# Reading a nanobody interface against an anti-sigma factor antagonist

The target is an anti-sigma factor antagonist from Acidobacteriota, possibly a single domain of the protein.

Target sequence: MIHMEKSQDGHKITITLQGKVTFENTGEIREKMKEILREEGIKELILNMGEVSFIDSSGLGLLVSIKNTMIRKDGTFSMINLTDTVKKIMKQTGLDKYFGIN

The binder is a 120-residue nanobody, numbered sequentially rather than by an antibody scheme.

Starting sequence: QVKLQQSGGGLVQPGGSLRLSCAASESIRGGYIIGWYRQAPGNQRELVATILSEDVTFYADSVKGRFTISRDNAKNTVYLQMNNLEPGDTAVYYCNLIRLLSEDSYADYWGQGTQVTVSS

Folding the sequences together gives this model.
């Protein structure tokens, strides 16, 4: 259902999500993210969304929780390769401002 | 097809309160991004509040601290509690459900609209 690829360069980690991010697997993804982000030295997280085929409201809530985790670590969170449809929905619903997406 | 039936609204004096309701024809547990929007004459429709699964909420700056979005999953109903209303809150209010269907498509359901008028 979902595959996660990790690439780390010092304090910066890039995680590529592949597949669906939905109420069915957000708990699993959250636990995997907690393990990855346990390392104190991680200060910048980039989430590559280019291979996410579907995301629902629970998936979007997971993204909020991941950003909150990075804020607590005094780090940064950003996303790349969001589709135009997801960006449009984020803009309509106010999530674009929360995530700092233009 | 999800049908949304709105209720509430009306005329209120400045400082007053109203509660808007939006009943969905099917379950609103998970899968939907739910929001309230408003449109005053001559203006574009604007976001008022959003609620995600797990009750994560966001508000327009102009209503923050005065309005509260909530839901009752057992009744398939979304609410907007509006307190300390101001003349600038006068608008037609719409509830909205969004479900992403694929990378390039989404379903978008709107209620019929409810007039809120704040007048002294």
């Amino acid at each position: 259902m979902i595959h996660m690829e990790k690439s780390q360069d010092g304090h910066k980690i890039t995680i590529t999500l592949q597949g669906k991010v939905t109420f069915e697997n957000t708990g699993e993804i959250r636990e995997k993210m907690k393990e990855i982000l346990r390392e104190e030295g991680i200060k910048e997280l980039i989430l590559n969304m280019g291979e996410v085929s579907f995301i629902d409201s629970s998936g979007l809530g997971l993204l909020v929780s991941i950003k909150n985790t990075m804020i607590r670590k005094d780090g940064t969170f950003s996303m790349i390769n969001l589709t135009d449809t997801v960006k449009k929905i984020m803009k309509q619903t106010g999530l674009d401002k929360y995530f700092g997406i233009n | 097809q999800v049908k949304l039936q709105q209720s509430g609204g009306g005329l209120v004096q400045p400082g007053g309160s109203l509660r808007l309701s939006c009943a969905a024809s099917e379950s609103i547990r998970g899968g939907y991004i739910i929001g309230w929007y408003r449109q005053a004459p001559g203006n574009q429709r604007e976001l008022v509040a959003t609620i995600l699964s797990e009750d994560v909420t966001f508000y327009a700056d102009s209503v923050k601290g005065r309005f509260t979005i909530s839901r009752d999953n057992a009744k398939n109903t979304v609410y907007l509690q509006m307190n300390n209303l101001e003349p600038g809150d006068t608008a037609v209010y719409y509830c909205n459900l969004i479900r992403l269907l694929s990378e390039d498509s989404y379903a978008d359901y709107w209620g019929q609209g409810t007039q809120v008028t704040v007048s002294s």

The site centres on two helical stretches of the target, around S57–V64 and T85–Y98, with neighbouring loops. Both hydrophobic and polar side chains line it. All structures and effects on binding here come from computation, not experiment. Each step modifies the best design so far and is compared with it.

## Step 1: F58A

Q: In which direction does F58A move predicted binding?

A: Upward, and it is kept. In CDR2, alanine retains phenylalanine's contacts with target V64 and Y98 but loses L95. Binder Y37 replaces T50 in hydrogen bonding to the target's T93 backbone, while binder L47 shifts onto target G94. Removing the ring may let the nanobody settle differently.

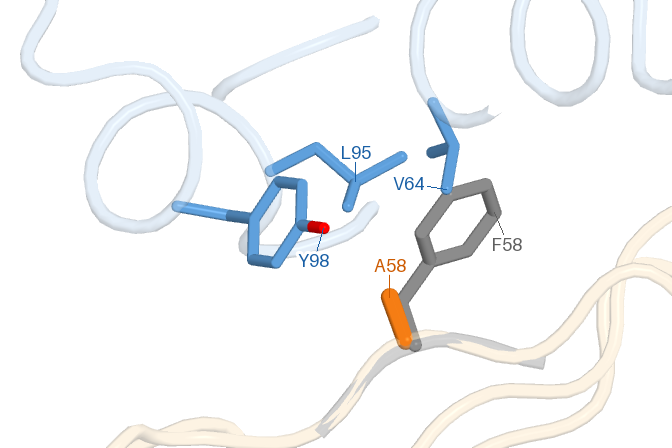
F58A beside target V64, L95 and Y98, with the old binder laid onto the new pose (old side chain gray, new orange, target blue). Throughout, dashed lines are the polar contacts of just the one model drawn; the text goes by what most predictions agree on, which may be fewer bonds.

## Step 2: L52I

Q: Gain, loss or no change from L52I?

A: A predicted loss. This CDR2 residue keeps target L60 and L95, but trades G61 for S57 and V64. Its neighbour S53 loses its hydrogen bonds and packing with target S57. Branching closer to the backbone may displace the loop.

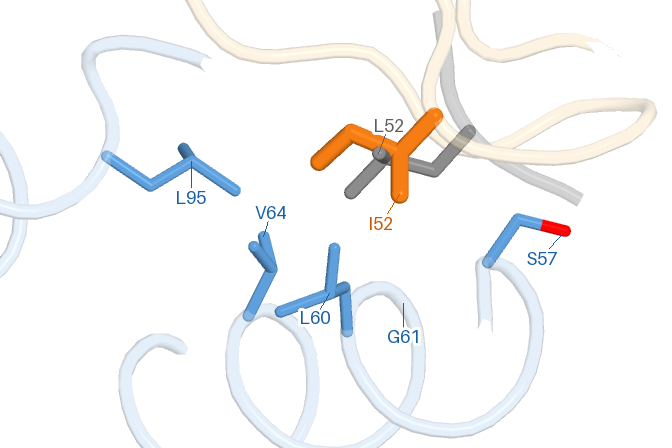
L52I near target S57, L60, G61, V64 and L95.

## Step 3: S53N

Q: What is the consequence of S53N for target engagement?

A: Weaker engagement is predicted. Asparagine keeps most of serine's contacts with target S57 and S58 but loses the hydrogen bond to the S58 backbone. Binder L52 also leaves target L95. The longer side chain may fit less neatly.

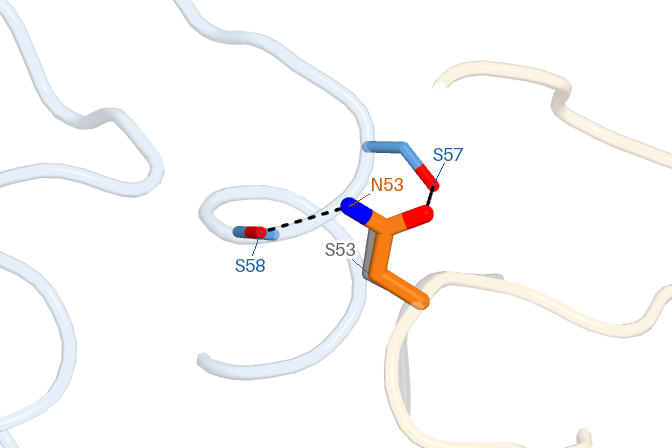
S53N beside target S57 and S58.

## Step 4: S102A and Y106T

Q: Do S102A and Y106T leave binding unchanged?

A: No, predicted binding goes down. In CDR3, position 102 only grazes target F54 either way. T106 keeps tyrosine's hydrogen bond to target Q92 but not its packing, and binder E103 leaves target F54. Lost packing is a plausible cause, though neither substitution is tested alone.

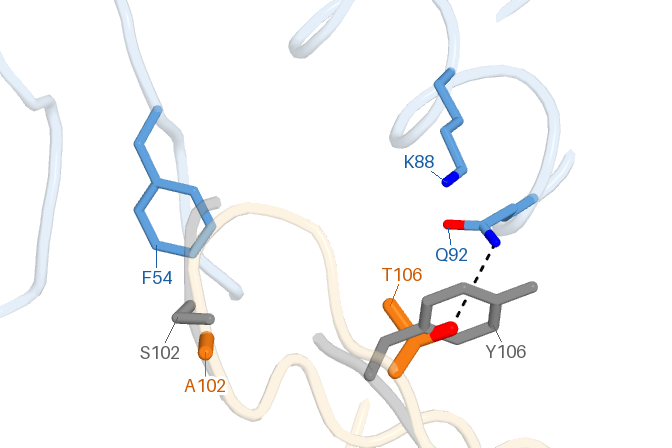
Y106T and S102A with target F54, K88 and Q92.

## Step 5: L100I and S105R

Q: What is the binding outcome of L100I with S105R?

A: A predicted improvement, and both carry forward. CDR3's I100 keeps leucine's contacts with target F54, D56 and I89 and adds T93. Position 105 has no lasting contact before or after. Binder D104 gains a salt bridge to target K88 and E103 meets target T85, although binder L52 leaves target L95. Either substitution could be responsible.

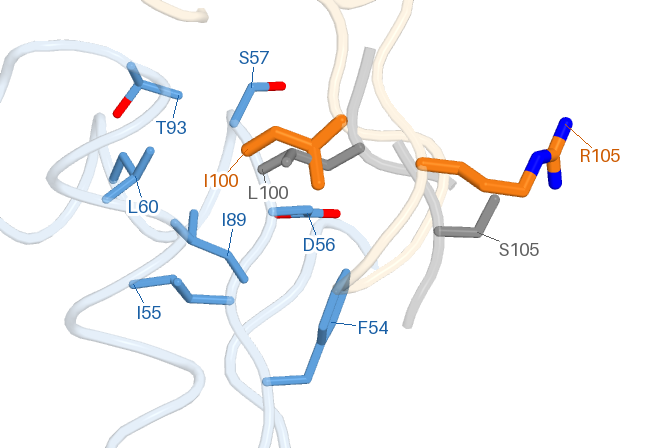
L100I and S105R with target F54, D56, I89, T93 and nearby residues.

## Step 6: A58L

Q: What does A58L do to the strength of the complex?

A: It greatly weakens the modelled complex. Leucine touches target Y98 as alanine does. Binder L52 gains target V64, but binder L47 loses target G94. Since alanine also outperforms phenylalanine, space here is probably limited.

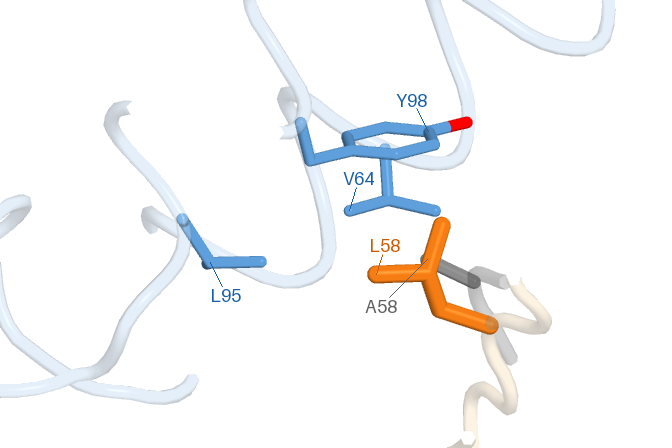
A58L beside target V64, L95 and Y98.

## Step 7: V56M and E103Y

Q: Which way does binding move with V56M and E103Y?

A: Predicted binding deteriorates sharply. CDR2's M56 reaches beyond target V64 to G61 and S65, and Y103 still rests on target T85. However, the D104 salt bridge to target K88 disappears, as does binder I98's contact with target Q92. Disturbance of CDR3 may outweigh the added packing.

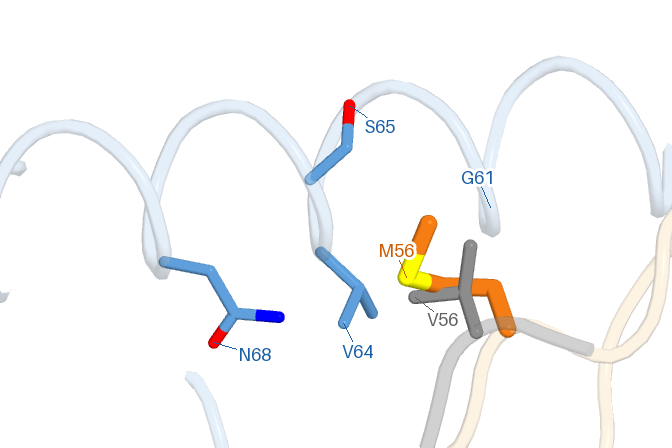
V56M near target G61, V64, S65 and N68.

## Step 8: Y59V

Q: Gain, loss or no change from Y59V?

A: Essentially no predicted change, so Y59 stays. Either side chain at this CDR2 position merely brushes target Y98, which probably explains the tolerance.

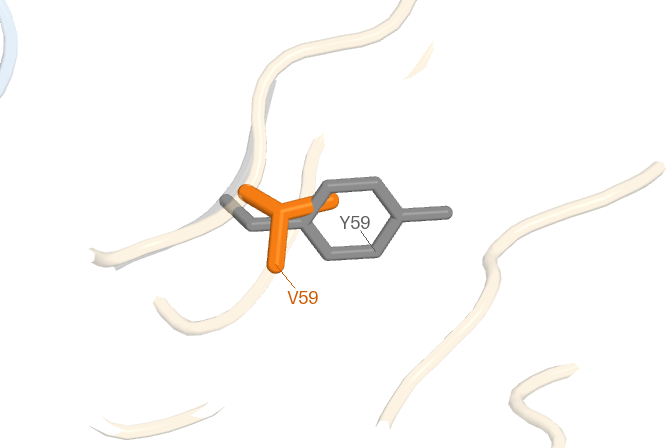
Y59V, with no target residue close enough to draw.

## Step 9: I100N and E103S

Q: How do I100N and E103S affect target engagement?

A: Much weaker engagement is expected. Position 100 gives up target F54, D56, I89 and T93, and position 103 gives up T85. The salt bridge to target K88 goes too. Binder L101 and S102 pick up target I89 and F54, apparently without compensating. Polar asparagine probably suits this largely hydrophobic patch poorly, but its effect is not isolated.

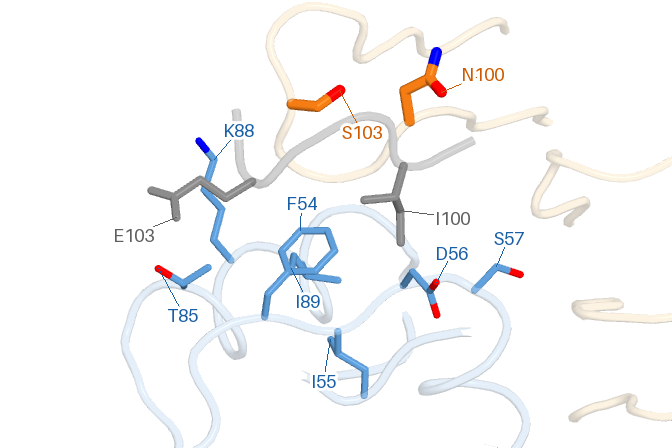
I100N and E103S with target F54, D56, T85, K88, I89 and nearby residues.

## Step 10: G31D, S53F, A58L and Y59H

Q: Do G31D, S53F, A58L and Y59H leave binding unchanged?

A: No, predicted binding falls steeply. F53 exchanges a hydrogen bond to target S57 for packing on S57 and F23, and L58 adds target V64. CDR1's position 31 remains marginal, while H59 loses a faint touch on target Y98. A58L is very unfavourable alone and could account for the drop.

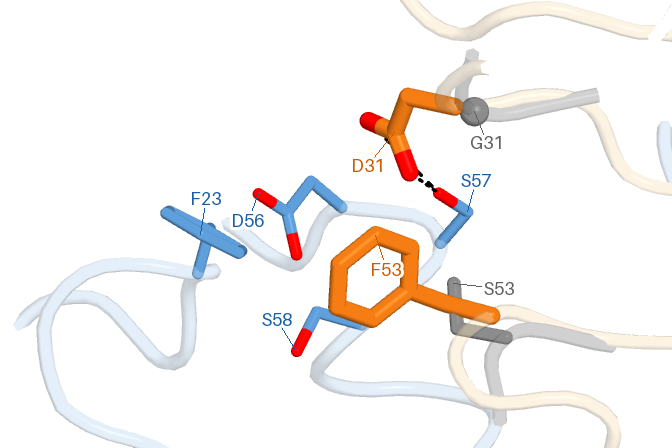
S53F and G31D near target F23, D56, S57 and S58.

## Step 11: L52N and E103P

Q: What is the binding outcome of L52N with E103P?

A: A large predicted reduction. The variant cannot be placed reliably, so its contacts are unknown. L52N puts a polar group where leucine covers target L60 and G61, and proline constrains CDR3 where E103 meets target T85. Either could be disruptive.

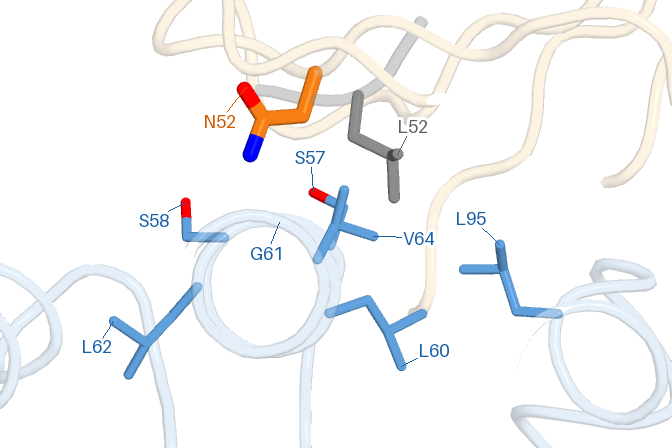
L52N near target L60, G61, V64, L95 and neighbouring residues.

## Step 12: L52S, S53R, I98P and Y106R

Q: What do L52S, S53R, I98P and Y106R do to the complex?

A: They weaken it greatly in the prediction, leaving its arrangement uncertain. The original CDR2 pair contacts target S57, S58, L60 and G61, while the CDR3 pair covers I89, Q92 and T93. Replacing hydrophobic side chains in both loops may remove too much support.

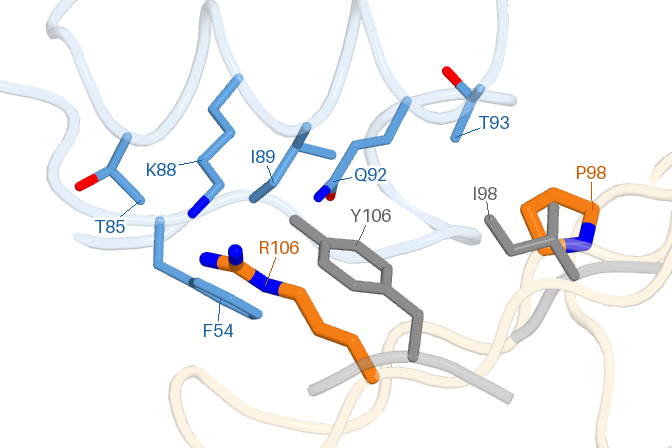
Y106R and I98P with target I89, Q92, T93 and nearby residues.

## Step 13: E103M

Q: In which direction does E103M move binding?

A: Far downward in the model, with no dependable binding geometry. Glutamate's packing on target T85 hardly explains so large an effect. Its charge may matter, or it may help shape CDR3. This result also cautions against blaming its partners in steps 7, 9 and 11.

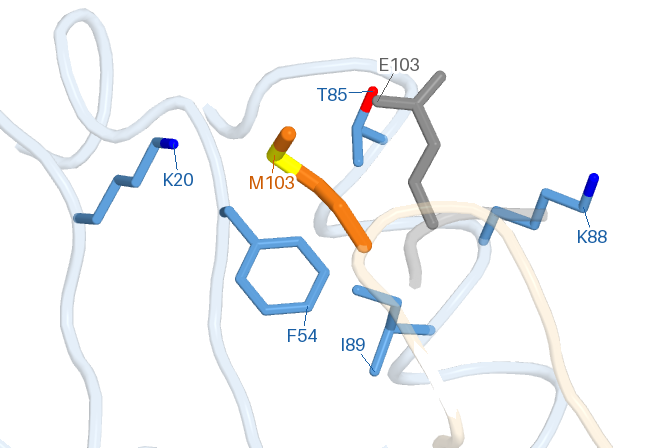
E103M near target K20, F54, T85, K88 and I89.

## Step 14: R29P, S53P, V56I and S102N

Q: Gain, loss or no change from R29P, S53P, V56I and S102N?

A: A predicted gain, and all are kept. P53 packs against target S57 and S58, giving up serine's hydrogen bond. I56 adds target G61 to V64. CDR1's position 29 stays out of steady contact, and N102 still only skims target F54. Closer packing or stiffer loops could help, but no single substitution can be credited.

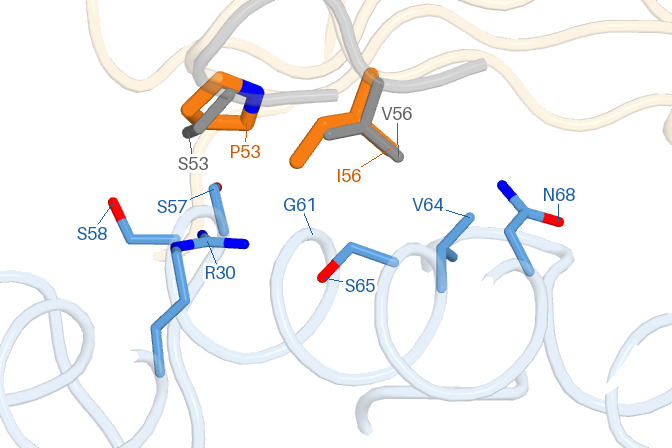
V56I and S53P with target S57, S58, G61, V64 and nearby residues.

## Step 15: I33V, L52G, T57Q and I98A

Q: How do I33V, L52G, T57Q and I98A affect target engagement?

A: Far weaker engagement is predicted, and no trustworthy pose emerges. Binder T57 is peripheral, but the other substitutions shrink side chains that cover target S57, L60, G61, Q92 and T93. Together they probably hollow out the interface.

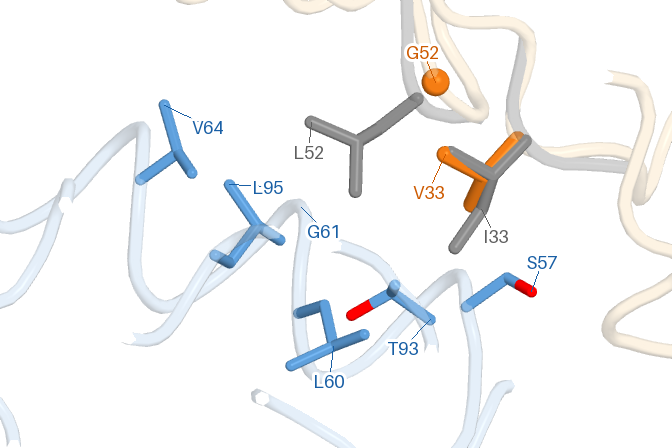
L52G and I33V near target S57, L60, G61 and T93, with the variant laid onto the earlier design's pose.

## Step 16: T50W

Q: Does T50W leave binding unchanged?

A: No, computed binding goes down. Threonine in CDR2 scarcely reaches target L95, whereas tryptophan packs on G94, L95 and Y98 and hydrogen bonds to the T93 backbone. Binder Y37 loses its own bond to that backbone. The large ring may disrupt more than it adds.

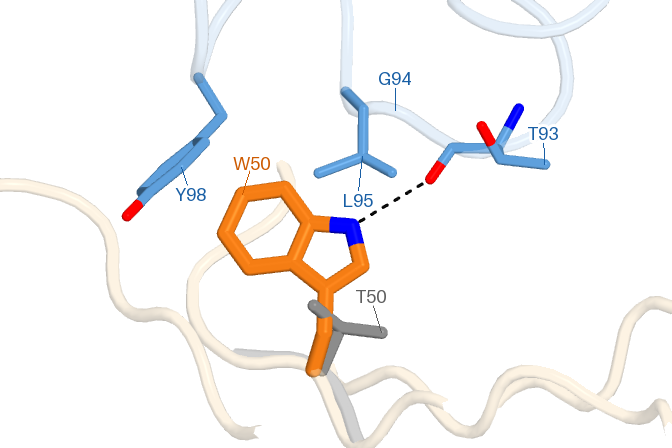
T50W beside target T93, G94, L95 and Y98.

## Step 17: Y106L

Q: What is the binding outcome of Y106L?

A: No meaningful predicted shift, so Y106 stays. Leucine keeps target Q92 but loses I89, and binder I98 and I100 shed some packing. Binder E103 gains a salt bridge to target K20, and L52 regains target L95. These changes may roughly cancel.

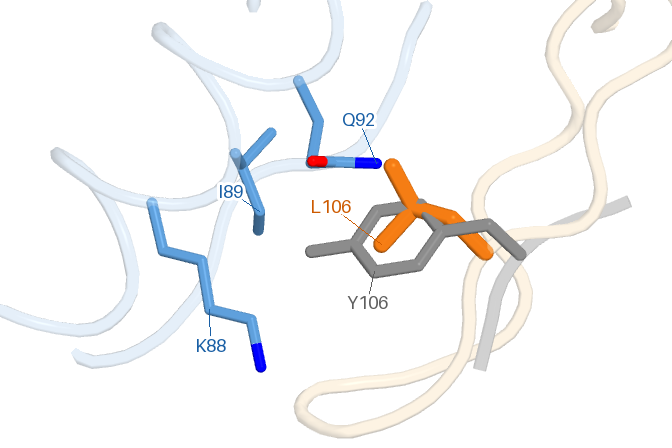
Y106L near target K88, I89 and Q92.

## The overall best design

The step 14 design is best, carrying R29P, S53P, V56I, F58A, L100I, S102N and S105R. Its interface is modelled confidently, and its predicted binding far exceeds the start's.

Final sequence: QVKLQQSGGGLVQPGGSLRLSCAASESIPGGYIIGWYRQAPGNQRELVATILPEDITAYADSVKGRFTISRDNAKNTVYLQMNNLEPGDTAVYYCNLIRILNEDRYADYWGQGTQVTVSS

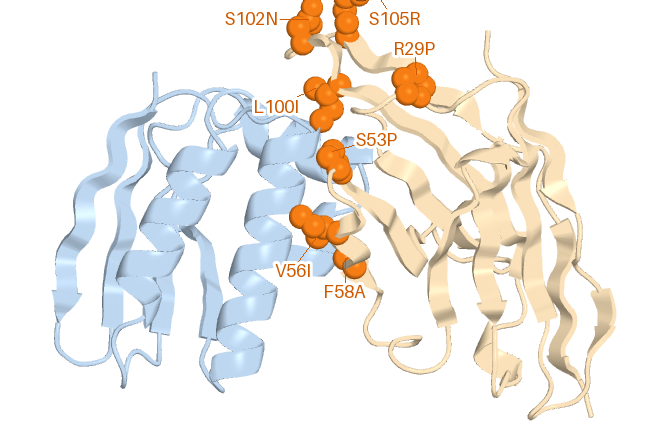
The final complex, target pale blue and binder pale orange, with side chains that differ from the start as orange spheres.

## What this target wants

In CDR2, the predictions favour leucine at 52 against target L60 and G61, and small alanine at 58 against V64 and Y98. Compact P53 and aliphatic I56 fit alongside, though they are supported only as part of a group.

Around target I89, Q92 and T93, the favoured design uses hydrophobic I33, I98 and I100, with tyrosine or leucine at 106. Framework Y37 hydrogen bonds to the target's T93 backbone, and L47 covers target G94 and L95. Acidic binder residues complete the interface: E54 pairs with target R30, D104 pairs with K88, and E103 rests on F54 and T85.

The predictions argue against bulk at binder positions 50 and 58, isoleucine at 52, asparagine at 53, replacing E103, and stripping out hydrophobic side chains. Extra contacts alone do not ensure better predicted binding.